The target is the bacterial NGG1p interacting factor NIF3.

Target sequence: MFKIIVFVPEDAISRVKDALFQAGAGNIGDYSHCCWQVLGKGQFLPGEHSQPAIGSRGNICEVSEYRLETVCDGSCIKSALTAMLDAHPYETPAYEVLEIKSLEHF

Starting minibinder: QREMFSLAEIKAKLKELAEDFEKLLKYDEESGSSALAAVKLMAEAVKEGKSSQKTADMFVRKYQRKVAELKKKYLQ

In silico complex, binder last:
């Protein structure tokens, strides 16, 4: 069992969620489309040699974005990540995959 | 340095991307079909006003690079 964590611009959140769920993420028992999202502020400092689409070189840039979390079984994880990456507007989105345990593993 | 495509340009480029991926399906069906689906969904979102110019511009540029990669691999 895995947890997918991905950072998504506000206006792309529905498409990214739909991609994940269609690929089999977000199933917990008899519930589907399960996720958690929180709107927050991401930040980055574009380097001297960057070509930023947002912000300017040498200045901290803050952007509103969702942290989106959902679970995914190992049987679907490759398909779910592929679908999410395809739907995501960024070429290199910030995301992580965690292997998670439940009561049955203790 | 990079200026964003206008919304009119974005709509036109999403149509071009869809046509490009349709042609590439016969060479790489898995990569092409997934990309084509994503491009069509973004085109719908832009048409309905559900995507910002910034988000759609980044999406278009991402897939323009992907098309270029696939064309080099299979057509050049």
């Amino acid at each position: 069992m895995f947890k997918i964590i991905v950072f998504v611009p506000e206006d792309a959140i529905s498409r990214v969620k739909d991609a994940l769920f269609q690929a089999g993420a977000g199933n917990i028992g008899d519930y589907s489309h399960c996720c958690w999202q929180v709107l927050g502020k991401g930040q980055f400092l574009p380097g001297e040699h960057s070509q930023p689409a947002i912000g300017s070189r040498g200045n901290i840039c803050e952007v509103s974005e969702y942290r989106l979390e959902t679970v995914c079984d190992g049987s679907c994880i490759k398909s779910a990540l592929t679908a999410m990456l395809d739907a995501h507007p960024y070429e290199t989105p910030a995301y992580e995959v965690l292997e998670i345990k439940s009561l049955e593993h203790f | 340095q990079r200026e964003m495509f206008s919304l009119a340009e974005i709509k036109a480029k999403l149509k071009e991307l869809a046509e490009d991926f349709e042609k590439l399906l016969k060479y790489d069906e898995e990569s092409g079909s997934s990309a084509l689906a994503a491009v069509k969904l973004m085109a719908e979102a832009v048409k309905e006003g559900k995507s910002s110019q910034k988000t759609a511009d980044m999406f278009v540029r991402k897939y323009q690079r992907k098309v270029a990669e696939l064309k080099k691999k299979y057509l050049q």

Every structure described here, and every increase, decrease or absence of change, is a computational estimate rather than a measurement.

The first mutant, S34E/A45G, ranks far lower than the starting design, which remains the current lead. Both positions lie on the binder's helix 2, where S34 hydrogen-bonds to target D86 and A45 rests against target R15. The mutant cannot be placed reliably on the target, so its contacts are unknown. Glutamate could repel D86, while glycine removes a packing surface and tends to loosen a helix. Either mutation may be responsible.

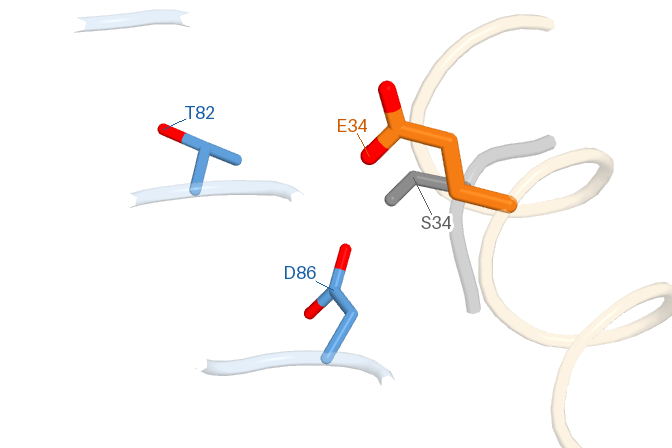
S34E beside target T82 and D86, with the old side chain in gray, the new one in orange and target residues in blue. Here and below, any dashes link polar atoms that lie close in one sampled model; the text follows the consensus of the predictions, so the two can differ.

With K62E, predicted affinity decreases sharply. In the current lead, K62 reaches from helix 3 to hydrogen-bond with the target backbone at L85, D86 and H88, and lies against target E91. No dependable binding mode emerges for the mutant. Lysine's positive tip suits backbone carbonyl oxygens, whereas glutamate cannot donate those hydrogen bonds and would bring negative charge into an already acidic patch.

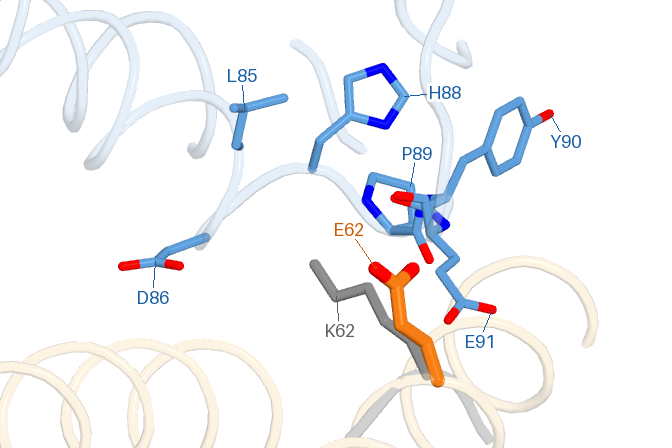
K62E laid onto the earlier design's pose, with target L85, D86, H88 and E91 among the residues shown.

A45L/S51P also ranks far lower. Binder A45 sits against target R15, and S51, in the loop before helix 3, only grazes target D11 and R15. The mutant's placement is uncertain, but leucine may be too large for alanine's space, or proline may distort a loop whose next residue, S52, hydrogen-bonds to target D11.

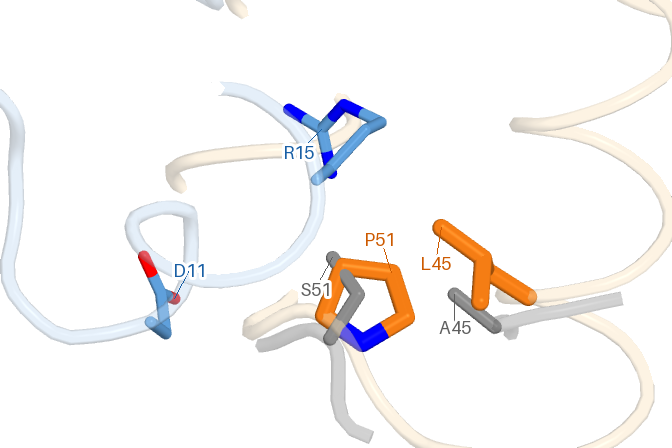
A45L/S51P near target D11 and R15.

L41A/K62Q brings a large decrease in predicted affinity, and the model settles on no clear complex. L41, on helix 2, has only a glancing contact with target R15 to lose, while K62 has its backbone hydrogen bonds. Glutamine can donate such bonds but is shorter and uncharged. Together with K62E, this suggests that lysine's reach and charge matter, although L41A may contribute.

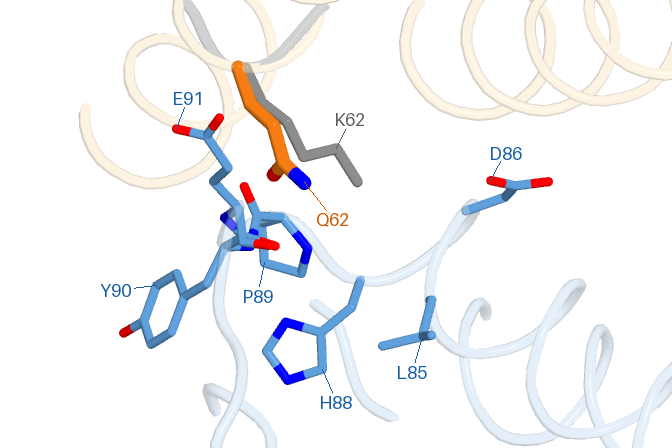
K62Q superimposed on the earlier design's pose, near target L85, D86, H88 and E91.

For F59H/R65K, predicted affinity decreases steeply. On helix 3 of the current lead, F59 leans on target P89 and R65 forms a salt bridge with target E91. Histidine offers proline a smaller, more polar ring, and lysine keeps arginine's charge but not its broad hydrogen-bonding head. Both are plausible costs, but the mutant yields no trustworthy structure in which to check them.

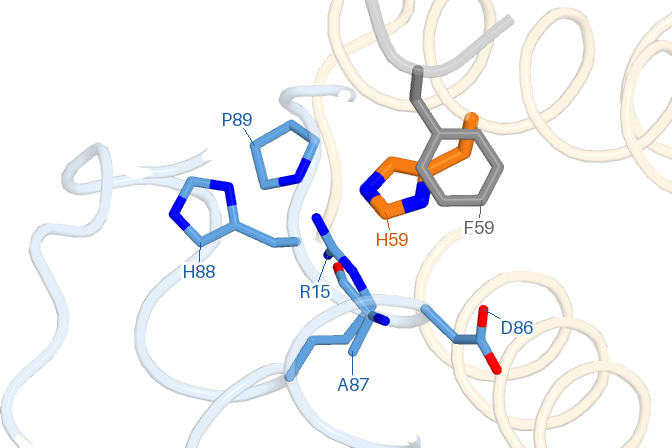
F59H with target R15 and the stretch from D86 to P89.

E29P/E69R ranks about level with the current lead and is not carried forward. Binder position 29, on helix 2, makes no lasting target contact as either residue. On helix 3, E69 has none either, but R69 forms a salt bridge with target E91. The charges are complementary, yet the pair shows no net gain: the bridge may be worth little here, or a proline in a helix may offset it.

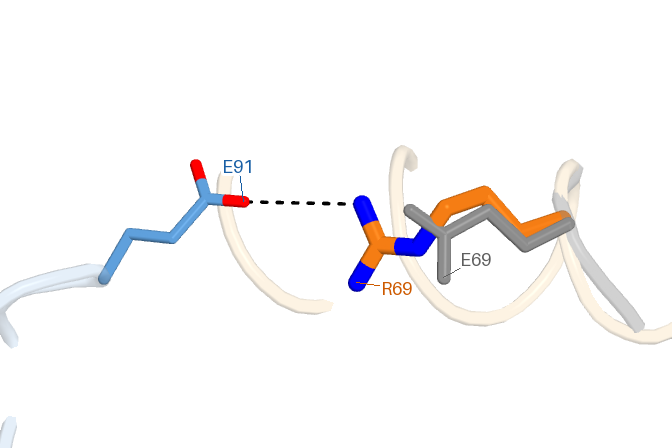
E69R and target E91.

A38G decreases predicted affinity. The methyl group of A38, on helix 2, fits against target D86, and without it the binder's position becomes uncertain. Because this mutation comes alone, the loss belongs to position 38, probably through lost packing, a more flexible helix, or both.

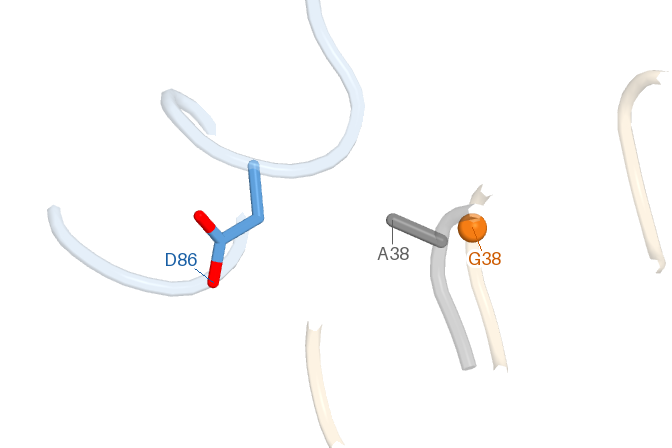
A38G next to target D86.

The mutant E44A/F59Y ranks much lower, with no reliable bound arrangement. E44, on helix 2, has no persistent target contact, so suspicion falls on F59 and its packing against target P89. Tyrosine adds a hydroxyl that may find neither room nor a partner there. An effect of E44A on the binder itself cannot be excluded.

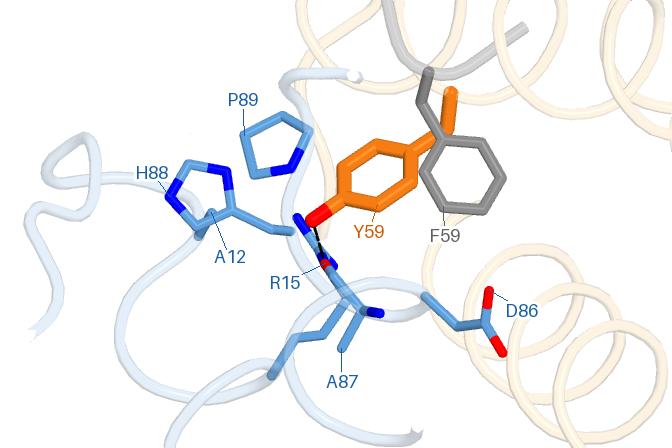
F59Y among target A12, R15 and D86 to P89.

Predicted affinity decreases greatly with A38H/K62W, and the new contacts cannot be established. Histidine puts a ring where the binder's small A38 meets target D86. Tryptophan replaces the flexible, charged K62 with a rigid group unlikely to reproduce its bonds to the target backbone. This fits the earlier mutants at position 62, though crowding at 38 could add to the loss.

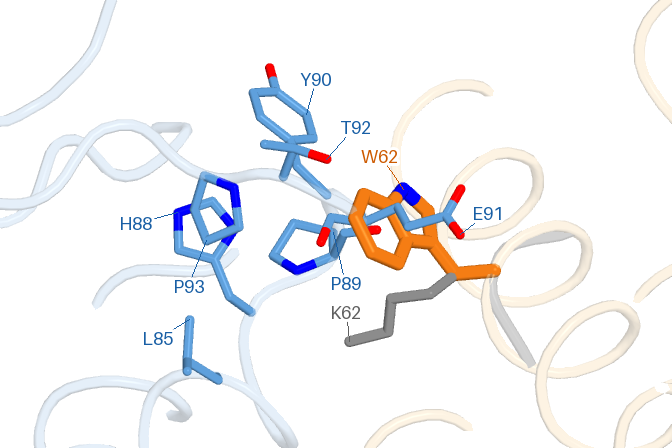
K62W placed on the earlier design's pose, beside target L85 and H88 to P93.

S34P/F59L ranks far lower than the current lead. Proline lacks the hydroxyl that binder S34 can offer target D86, and leucine lacks the flat aromatic face that F59 can present to target P89. With no convincing model of the mutant complex, either loss remains a possible cause.

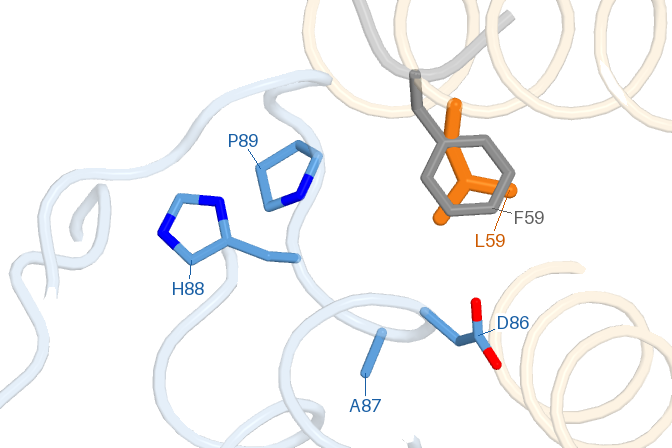
F59L alongside target D86, A87, H88 and P89.

With R2D/K50R, the decrease in predicted affinity is large, and the binder has no well-defined placement. Both are loop residues at the edge of the interface: R2 just brushes target A53, and K50 skims target D11 and R15. One mutation reverses a charge and the other preserves it, but such faint contacts do not explain the result.

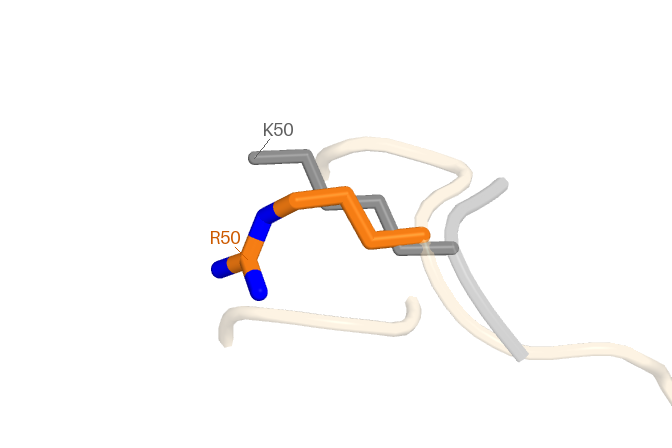
K50R, with no target residue near enough to be drawn.

L41F/F59L likewise ranks far lower, and its bound geometry is unresolved. The binder gains bulk at position 41, which lightly touches target R15, and loses its ring against target P89. Every mutant so far that replaces F59 has fared badly, which suggests a preference for phenylalanine, but each carries a second mutation.

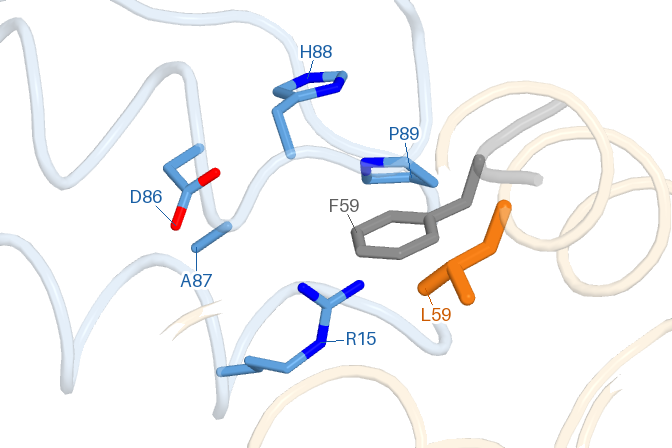
F59L shown with target R15 and D86 to P89.

A37F/M42Y greatly increases predicted affinity and becomes the current lead. Both mutations are on helix 2. Where A37 makes no steady contact, F37 lies against target A19 and Q22. Y42 keeps methionine's contact with target R15, and also packs against target A87 and hydrogen-bonds to its backbone. Their neighbours engage more closely too: binder A38 now meets target A87, and L41 settles against target R15 and D18.

The rings appear to fill space along the target's helices, where alanines and the carbon stems of longer side chains offer nonpolar surface. Tyrosine suits its site because it combines a packing face with a hydroxyl for the backbone. Neither mutation is tested alone, so the gain belongs to the pair.

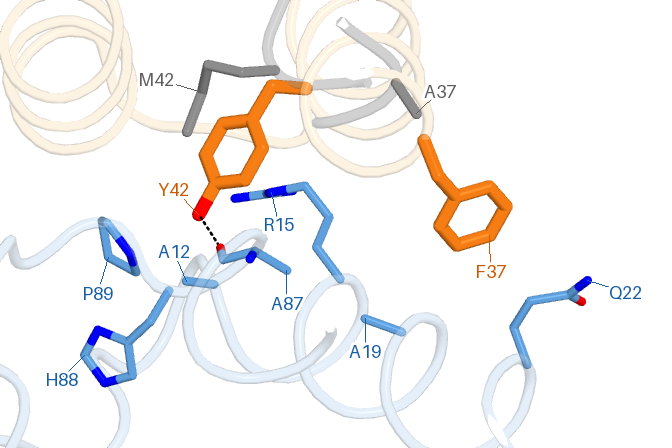
A37F/M42Y with target residues including R15, A19, Q22 and A87.

Added to this lead, R2Y/E69R ranks higher, and both mutations are kept. Binder position 2 gives up its faint contact with target A53, while R69 comes just within reach of target E91. Elsewhere, binder K62 loses its hydrogen bond to the backbone of target D86, and Y63 also loses a hydrogen bond to that residue. The contacts alone therefore do not explain the gain. Replacing a negative charge with a positive one near E91 may help, but E69R gave no net benefit alongside E29P, so its partner mutation or the new background may matter.

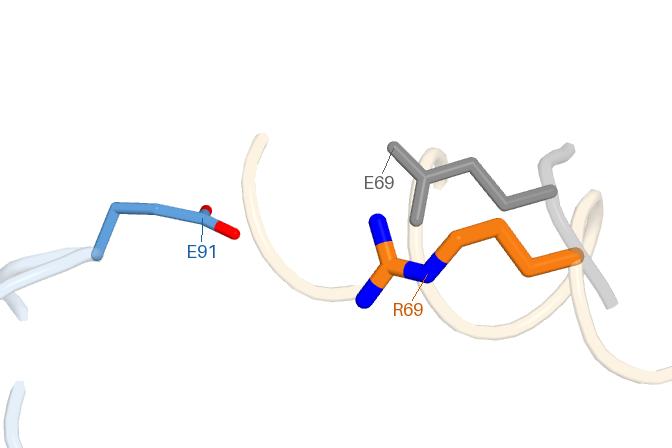
E69R in relation to target E91.

A38F/L41D decreases predicted affinity and is set aside. Binder F38 retains alanine's contacts with target D86 and A87 and adds A19, but D41 only grazes target R15, where leucine packed against both R15 and D18. Binder K62 regains its bond to the D86 backbone, yet F37 loses target Q22, and Y42 loses both its packing and its hydrogen bond at target A87. The larger residue at 38 may displace its neighbours, and aspartate is probably a poor substitute for leucine beside the acidic D18. A residue can gain contacts while the interface around it deteriorates.

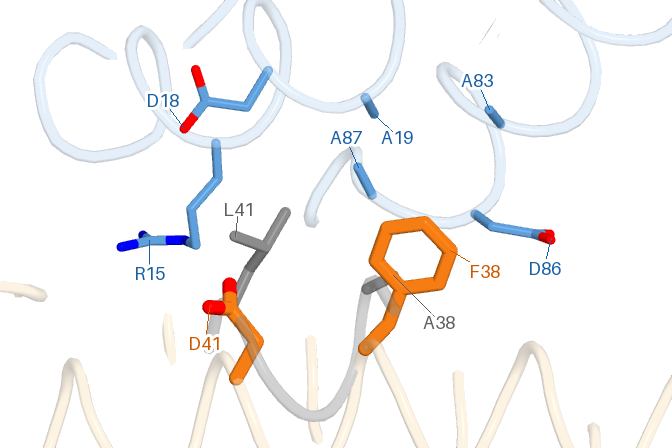
A38F/L41D facing target R15, D18, A19, A83, D86 and A87.

Predicted affinity increases with Y63M, which joins the current lead. On helix 3, Y63 packs against target D86 and hydrogen-bonds to its backbone, whereas M63 scarcely reaches it. Binder F59 also loses its packing against target A87, but K62 recovers its hydrogen bond to the D86 backbone. This single mutation gives up direct contacts and still helps, perhaps because the slimmer, flexible methionine lets the neighbouring lysine sit better.

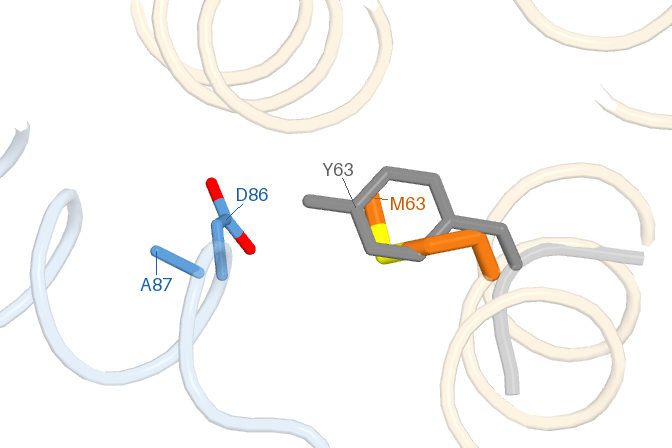
Y63M near target D86 and A87.

A38M/F59L ranks far lower, leaving the current lead unchanged. Binder M38 adds target R15 and A19 to alanine's contacts with D86 and A87, and L59 packs against target P89, which F59 by now touches only lightly. Binder K54, M58 and M63 gain packing as well. However, F37 loses target A19, Y42 loses its packing on target A87, and S51 loses a hydrogen bond to target R15. As with A38F, a larger residue at 38 accompanies disruption around F37 and Y42, suggesting competition for space. F59L, present in two earlier low-ranking mutants, may share the blame.

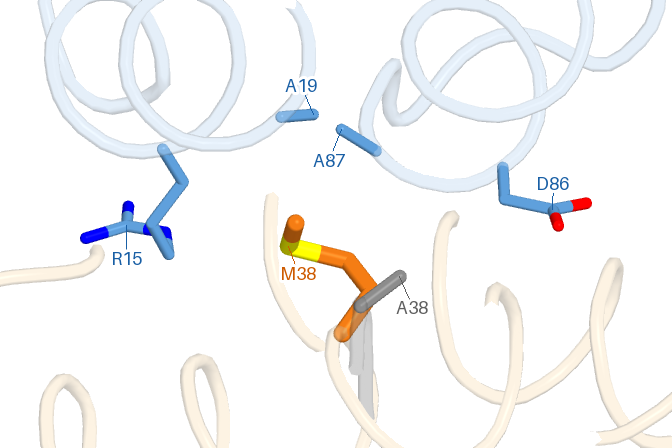
A38M amid target R15, A19, D86 and A87.

The best design overall is A37F/M42Y/R2Y/E69R/Y63M, which ranks far higher than the start and has a confidently predicted interface.

Final sequence: QYEMFSLAEIKAKLKELAEDFEKLLKYDEESGSSALFAVKLYAEAVKEGKSSQKTADMFVRKMQRKVARLKKKYLQ

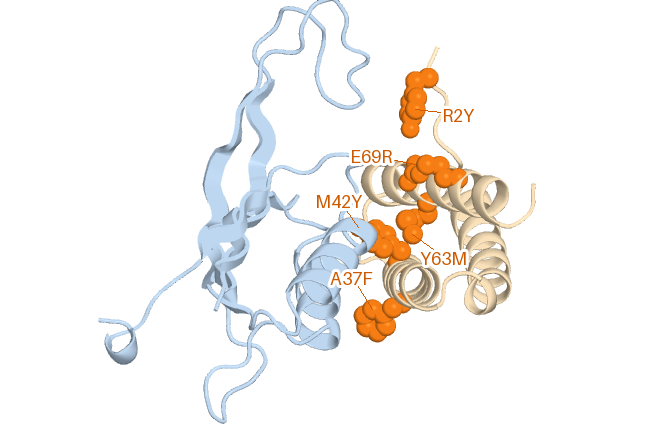
The whole final complex, with the target in pale blue, the binder in pale orange and the side chains that differ from the start as orange spheres.

Against this target, the predictions favor a binder whose helix 2 supplies well-fitted packing: aromatic F37 against target A19 and Q22, Y42 against target R15 and A87 with a backbone hydrogen bond, and nonpolar L41 against target R15 and D18. Small alanines at 38 and 45 complete that surface. Short polar side chains provide hydrogen bonds, from S34 to target D86, S51 to target R15, and S52 and T55 to target D11.

On helix 3, they favor positive charge facing the target's acidic patch. K62 has the clearest support, bonding to the target backbone at L85, D86 and H88, while in the final model K66 pairs with target D86, and R65 and R69 with target E91. M58 covers target Y90, methionine is preferred to tyrosine at 63, and phenylalanine is the safest choice at 59. The predictions argue against replacing K62 or shrinking A38 to glycine. On the less direct evidence of paired mutations, they also discourage bulk at 38, an acid at 34 or 41, and new contacts gained at the expense of F37 and Y42.